Student: The target is a pectate lyase from Actinomycetes: MTVNGGGAKGASDKVFQHNGPGRFVIKNFTVSDFGKLYRSCGNCSKQYARTVVVDNIKVTAPGKSLVGINSNLGDKATITNVTISNDASKRIVICEEYKGVTSGEPSKIGSGPSAACGYSTSSITYK

The starting design is a 64-residue minibinder: MTVTIRPRPLPDDRVRLEITRDSGASVVVTLTDEDGNPVDIGDALEVTIDVPASVARRPRVADA

Where do they meet?

Tutor: All structures and binding outcomes here are computed predictions, not measurements. Binder strand 4 pairs through its backbone with the target around Q17 to G20, and strand 5 with target N4 to K9. Between these strands, binder D43 hydrogen-bonds to the target's S12 to K14 loop. Nonpolar binder side chains cover target M1, V3, F16, F24 and F29. Each variant is compared with its parent, the best binder so far.

Student: Where does a variant with D to S at position 43, T to H at 48 and D to L at 50 stand?

Tutor: Far behind the parent in predicted binding. In the parent, D43 holds the target loop while T48 and D50 pair with the target's glycine-rich stretch. The variant cannot be placed reliably. Serine may be too short to replace aspartate's hydrogen bonds, but any of the three mutations could contribute.

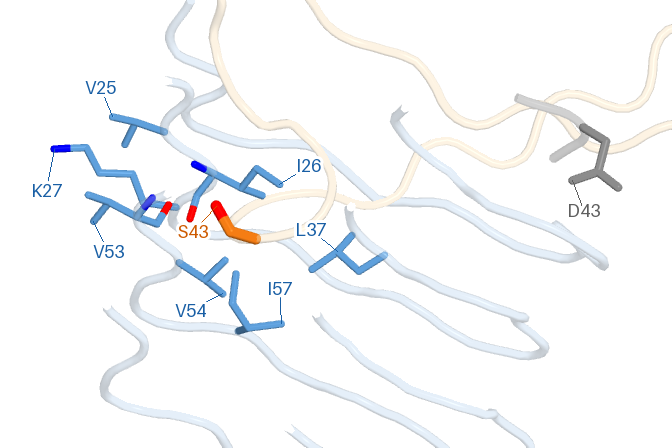
D to S at position 43, overlaid on the parent's pose near target V25, I26 and K27, with the old side chain gray, the new one orange and the target blue. Only one of the repeated predictions is pictured each time, with dashes for its possible hydrogen bonds; the text counts only contacts that most of the models share.

Student: Is I to E at position 41, with D to E at 50 and V to I at 55, an improvement or a regression?

Tutor: A large predicted regression. The parent's I41 rests against target F16, D50 against target G5, and V55 against target M1. No dependable complex emerges for the variant. Two mutations are conservative, so I most suspect the charge introduced beside the phenylalanine ring.

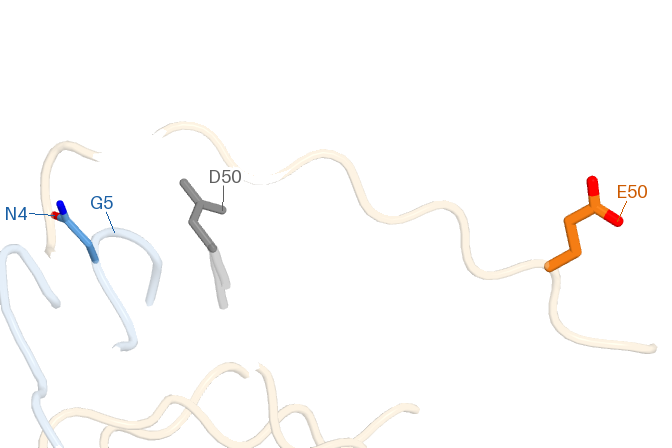
D to E at position 50, overlaid on the parent's pose beside target N4 and G5.

Student: Could V to P at position 39, D to E at 43 and D to Y at 50 cost the binder some grip?

Tutor: Yes, the modelled grip loosens sharply, and the binder's placement becomes uncertain. Its V39 normally covers target M1 and F24. Proline lacks a backbone NH and could distort strand 4, while glutamate may overshoot the loop that D43 fits.

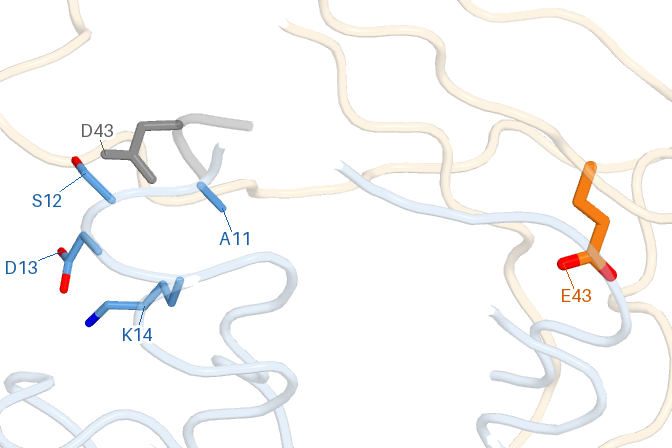
D to E at position 43, overlaid on the parent's pose with target A11 to K14.

Student: Are D to I at position 33, I to V at 41 and V to L at 47 likely to strengthen binding?

Tutor: No, they are predicted to weaken it greatly. The original residues touch target M1, F16 and A8, respectively, and the new contacts cannot be trusted. The replacements are all nonpolar, so suitable packing may depend on size and branching too.

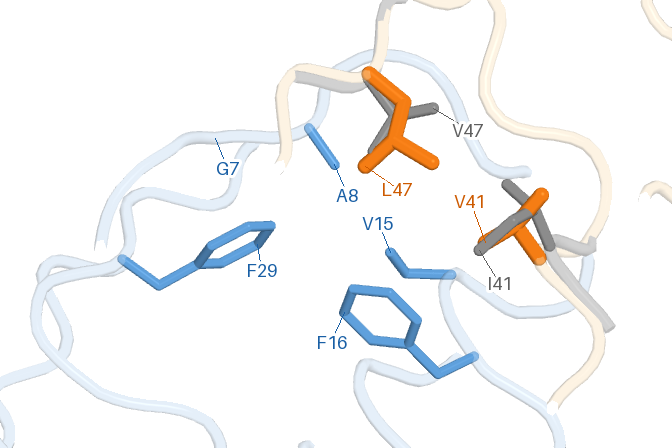
V to L at position 47 and I to V at 41, with target A8, F16 and F29.

Student: Is a variant with D to Y at position 33 and V to T at 55 going to bind worse?

Tutor: Yes, much worse by prediction. Both parent residues lie against target M1, one from strand 3 and one from the helix. The variant finds no convincing fit. Tyrosine might crowd the methionine, and threonine brings a hydroxyl to a nonpolar contact.

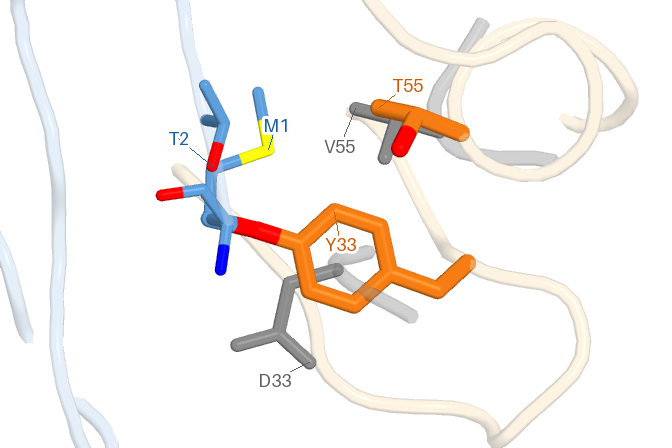
D to Y at position 33 and V to T at 55, beside target M1 and T2.

Student: Should I expect a boost from D to Y at position 43, E to Y at 46 and T to V at 48?

Tutor: No, expect a steep decline in computed binding. The parent's E46 and T48 pair with target K9 and G7, just past D43's loop contacts. Where the variant sits is unclear, but a bulky ring seems unlikely to reproduce the hydrogen bonds of a compact carboxylate.

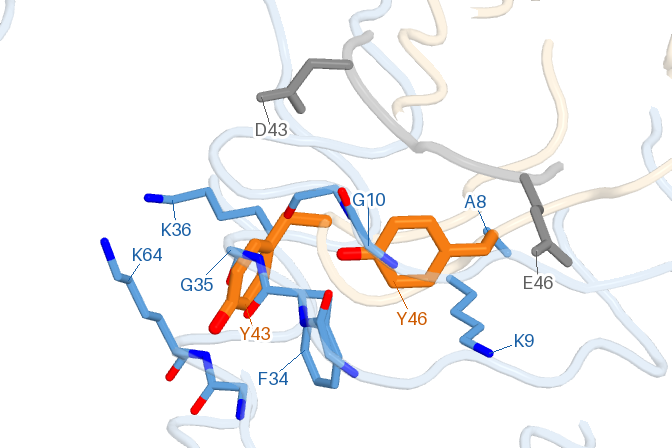
D to Y at position 43 and E to Y at 46, overlaid on the parent's pose with target residues including A8 to A11 and D33 to K36.

Student: Where does P to E at position 38 with I to L at 49 stand?

Tutor: Ahead in predicted binding, so it becomes the parent. Binder E38 keeps the backbone bonds to target N19 and G20, and L49 still covers target V3, F16 and F29. Elsewhere, binder L31 gains packing against target M1, D33 bonds to that methionine's backbone, and V39 reaches target F16, while N37 leaves target P21. Removing proline may relax the strand, or leucine may fit better; their effects are not separated.

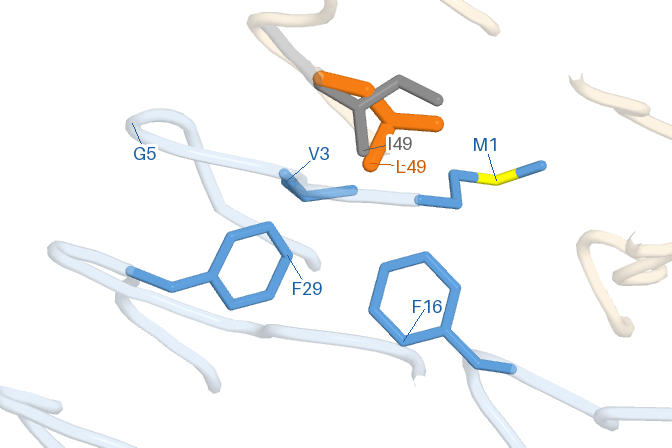
I to L at position 49, with target V3, F16 and F29.

Student: Is D to H at position 43, with V to L at 47 and L to N at 49, an improvement or a regression?

Tutor: A severe computed regression, with no reliable arrangement of the chains. Asparagine puts a polar amide where binder L49 meets target V3, F16 and F29, which is plausibly costly. D43's loop bonds and V47's fit against target A8 are also at risk.

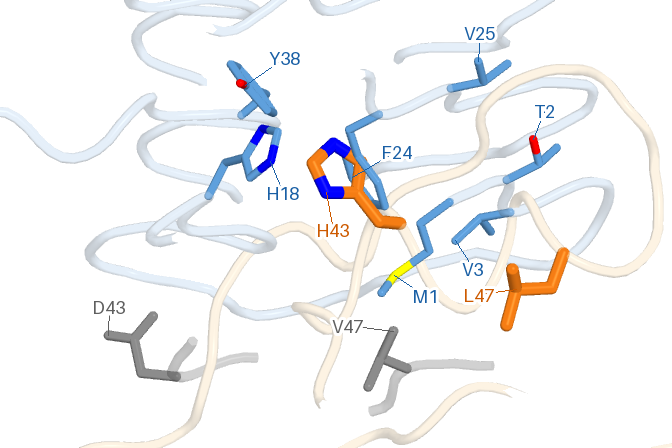
D to H at position 43 and V to L at 47, overlaid on the parent's pose with target M1, V3, H18 and F24.

Student: Could L to W at position 31 and E to P at 38 cost some grip?

Tutor: Yes, the predicted grip loosens greatly, leaving the new contacts unresolved. Proline at 38 pairs with target N19 and G20 in the starting design, so suspicion falls more on tryptophan, which may be too large for L31's place against target M1.

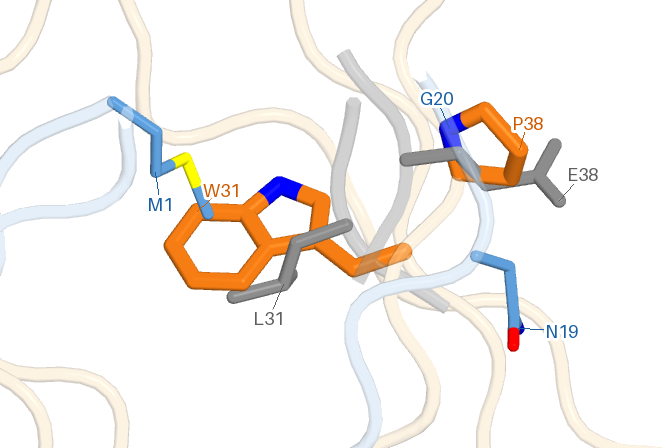
E to P at position 38 and L to W at 31, with target M1, N19 and G20.

Student: Are E to L at position 38 and G to L at 42 likely to strengthen binding?

Tutor: No, the prediction is much weaker binding. Both positions keep their backbone bonds, while L38 adds packing with target N19, and L42 with target K14 and Q17. These contacts do not explain the loss.

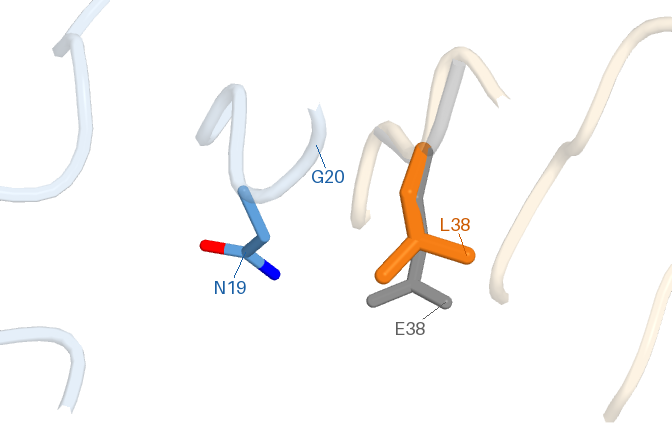
E to L at position 38, beside target N19 and G20.

Student: Will I to W at position 41 with V to E at 47 bind worse?

Tutor: Yes, far worse in the model, with no trustworthy placement. Tryptophan may overfill I41's space against target F16, and glutamate puts a charge where V47 meets the methyl group of target A8.

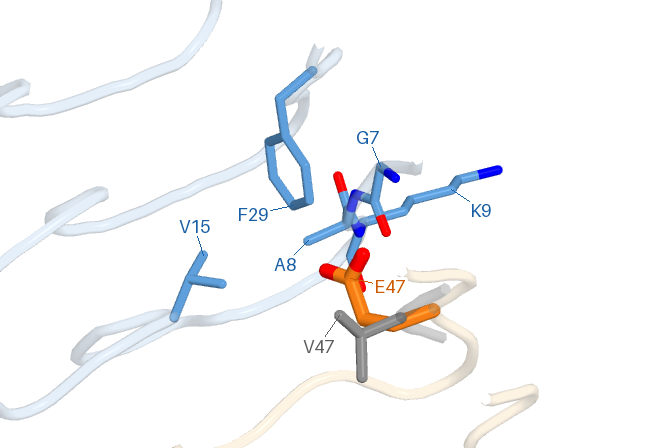
V to E at position 47, overlaid on the parent's pose with target A8, V15 and F29.

Student: Should I expect a boost from E to I at position 38 and G to F at 42?

Tutor: No, expect a large decline in modelled binding. Binder I38 adds packing with target N19 and G20, and F42 with target K14 and Q17. However, binder D43 loses its hydrogen bonds to target K14 and its packing with target D13. Glycine may allow a loop shape that larger residues strain, although both variants replacing it also make position 38 nonpolar.

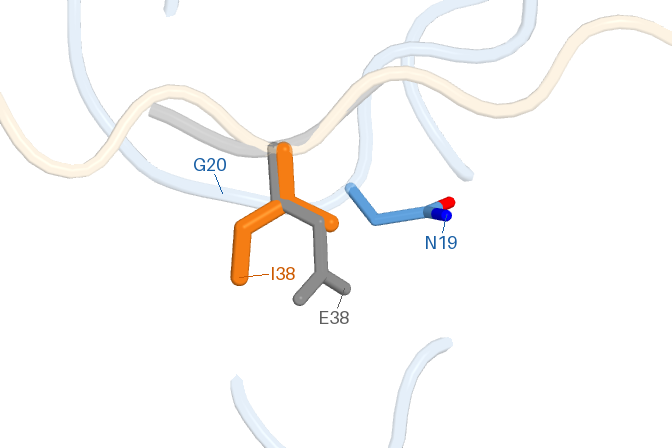
E to I at position 38, beside target N19 and G20.

Student: Where do T to I at position 32, L to Y at 49 and V to T at 51 leave the binder?

Tutor: Far behind the parent, as predicted binding goes. Position 32 only grazes target M1 either way. Binder Y49 keeps target V3 but loses F16 and F29, T51 leaves target V3 and just brushes T2, and binder D50 loses its hold on target G5. This nonpolar patch seems to accommodate the added hydroxyls or bulk poorly.

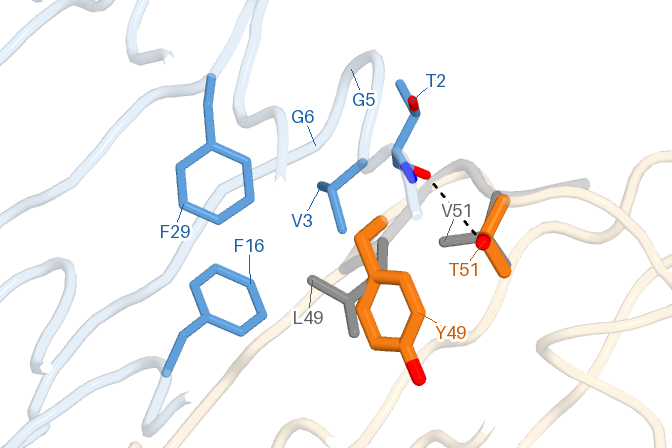
L to Y at position 49 and V to T at 51, with target T2, V3, F16 and F29.

Student: Is R to T at position 14, with V to M at 47 and L to A at 49, an improvement or a regression?

Tutor: A major predicted regression, without a credible docked structure. Binder R14 hardly reaches target N4, so the other mutations are likelier causes. Alanine is probably too short to cover target V3, F16 and F29, and methionine may crowd target A8.

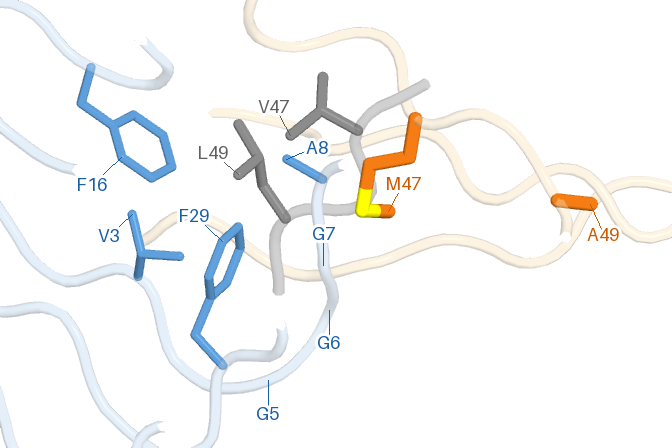
V to M at position 47 and L to A at 49, with target V3, A8, F16 and F29.

Student: Could S to P at position 23, V to I at 51 and P to L at 59 cost some grip?

Tutor: No, the predicted grip tightens greatly, and this becomes the parent. Binder I51 meets target V3 as valine does, loop positions 23 and 59 make no lasting target contact before or after, and D33 loses its hydrogen bond to target M1. The contacts leave the gain unexplained. Isoleucine may fill its space better, or the loop mutations may help the binder's own fold.

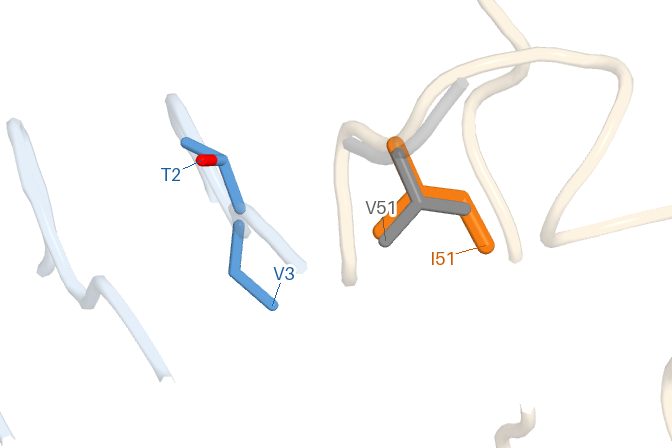
V to I at position 51, beside target T2 and V3.

Student: Are L to D at position 31 and P to L at 52 likely to strengthen binding?

Tutor: No, they are expected to weaken it greatly, and no binding position is well supported. Aspartate puts a charge where L31 shelters target M1. Binder P52 only skims target T2, though replacing it could alter the shape of strand 5.

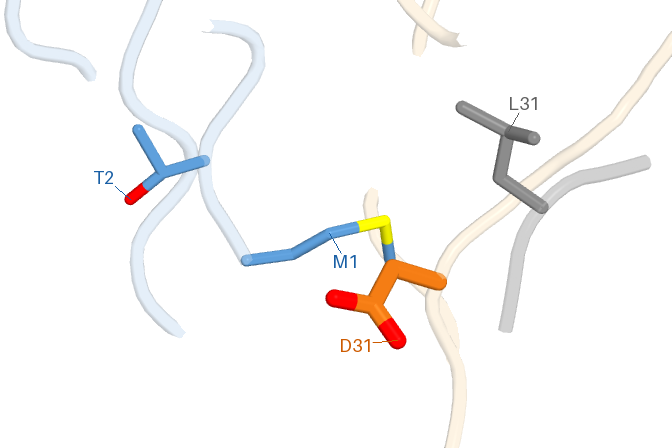
L to D at position 31, overlaid on the parent's pose with target M1 and T2.

Student: Which design comes out best overall?

Tutor: This one: MTVTIRPRPLPDDRVRLEITRDPGASVVVTLTDEDGNEVDIGDALEVTLDIPASVARRLRVADA

It carries S to P at position 23, P to E at 38, I to L at 49, V to I at 51 and P to L at 59. Its predicted binding is far better than the starting design's, with a confidently modelled interface. Here binder N37 also hydrogen-bonds to target H18 and the backbone of target R23.

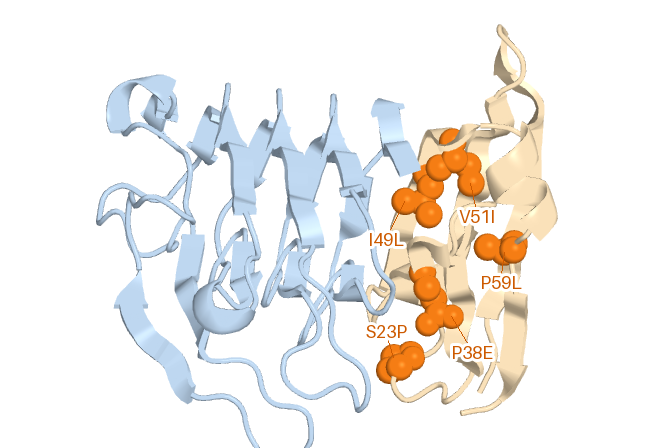
The whole final complex, with the target pale blue, the binder pale orange and side chains that differ from the start as orange spheres.

Student: So what does this target want from a binder?

Tutor: The predictions favor backbone pairing through binder positions 38, 40, 42, 45, 46, 48 and 50, with glycine at 42 and aspartate at 43 beside the target loop. They favor medium-sized aliphatic side chains over the nonpolar surface: L31 and V55 on target M1, V39 and I41 around target F16, V47 on target A8, L49 across target V3, F16 and F29, and I51 on target V3. Because the mutations come in groups, each preference is an inference. Together, the predictions argue against charges, polar groups or large rings at those packing positions, against proline at 39, and against replacing G42 or D43.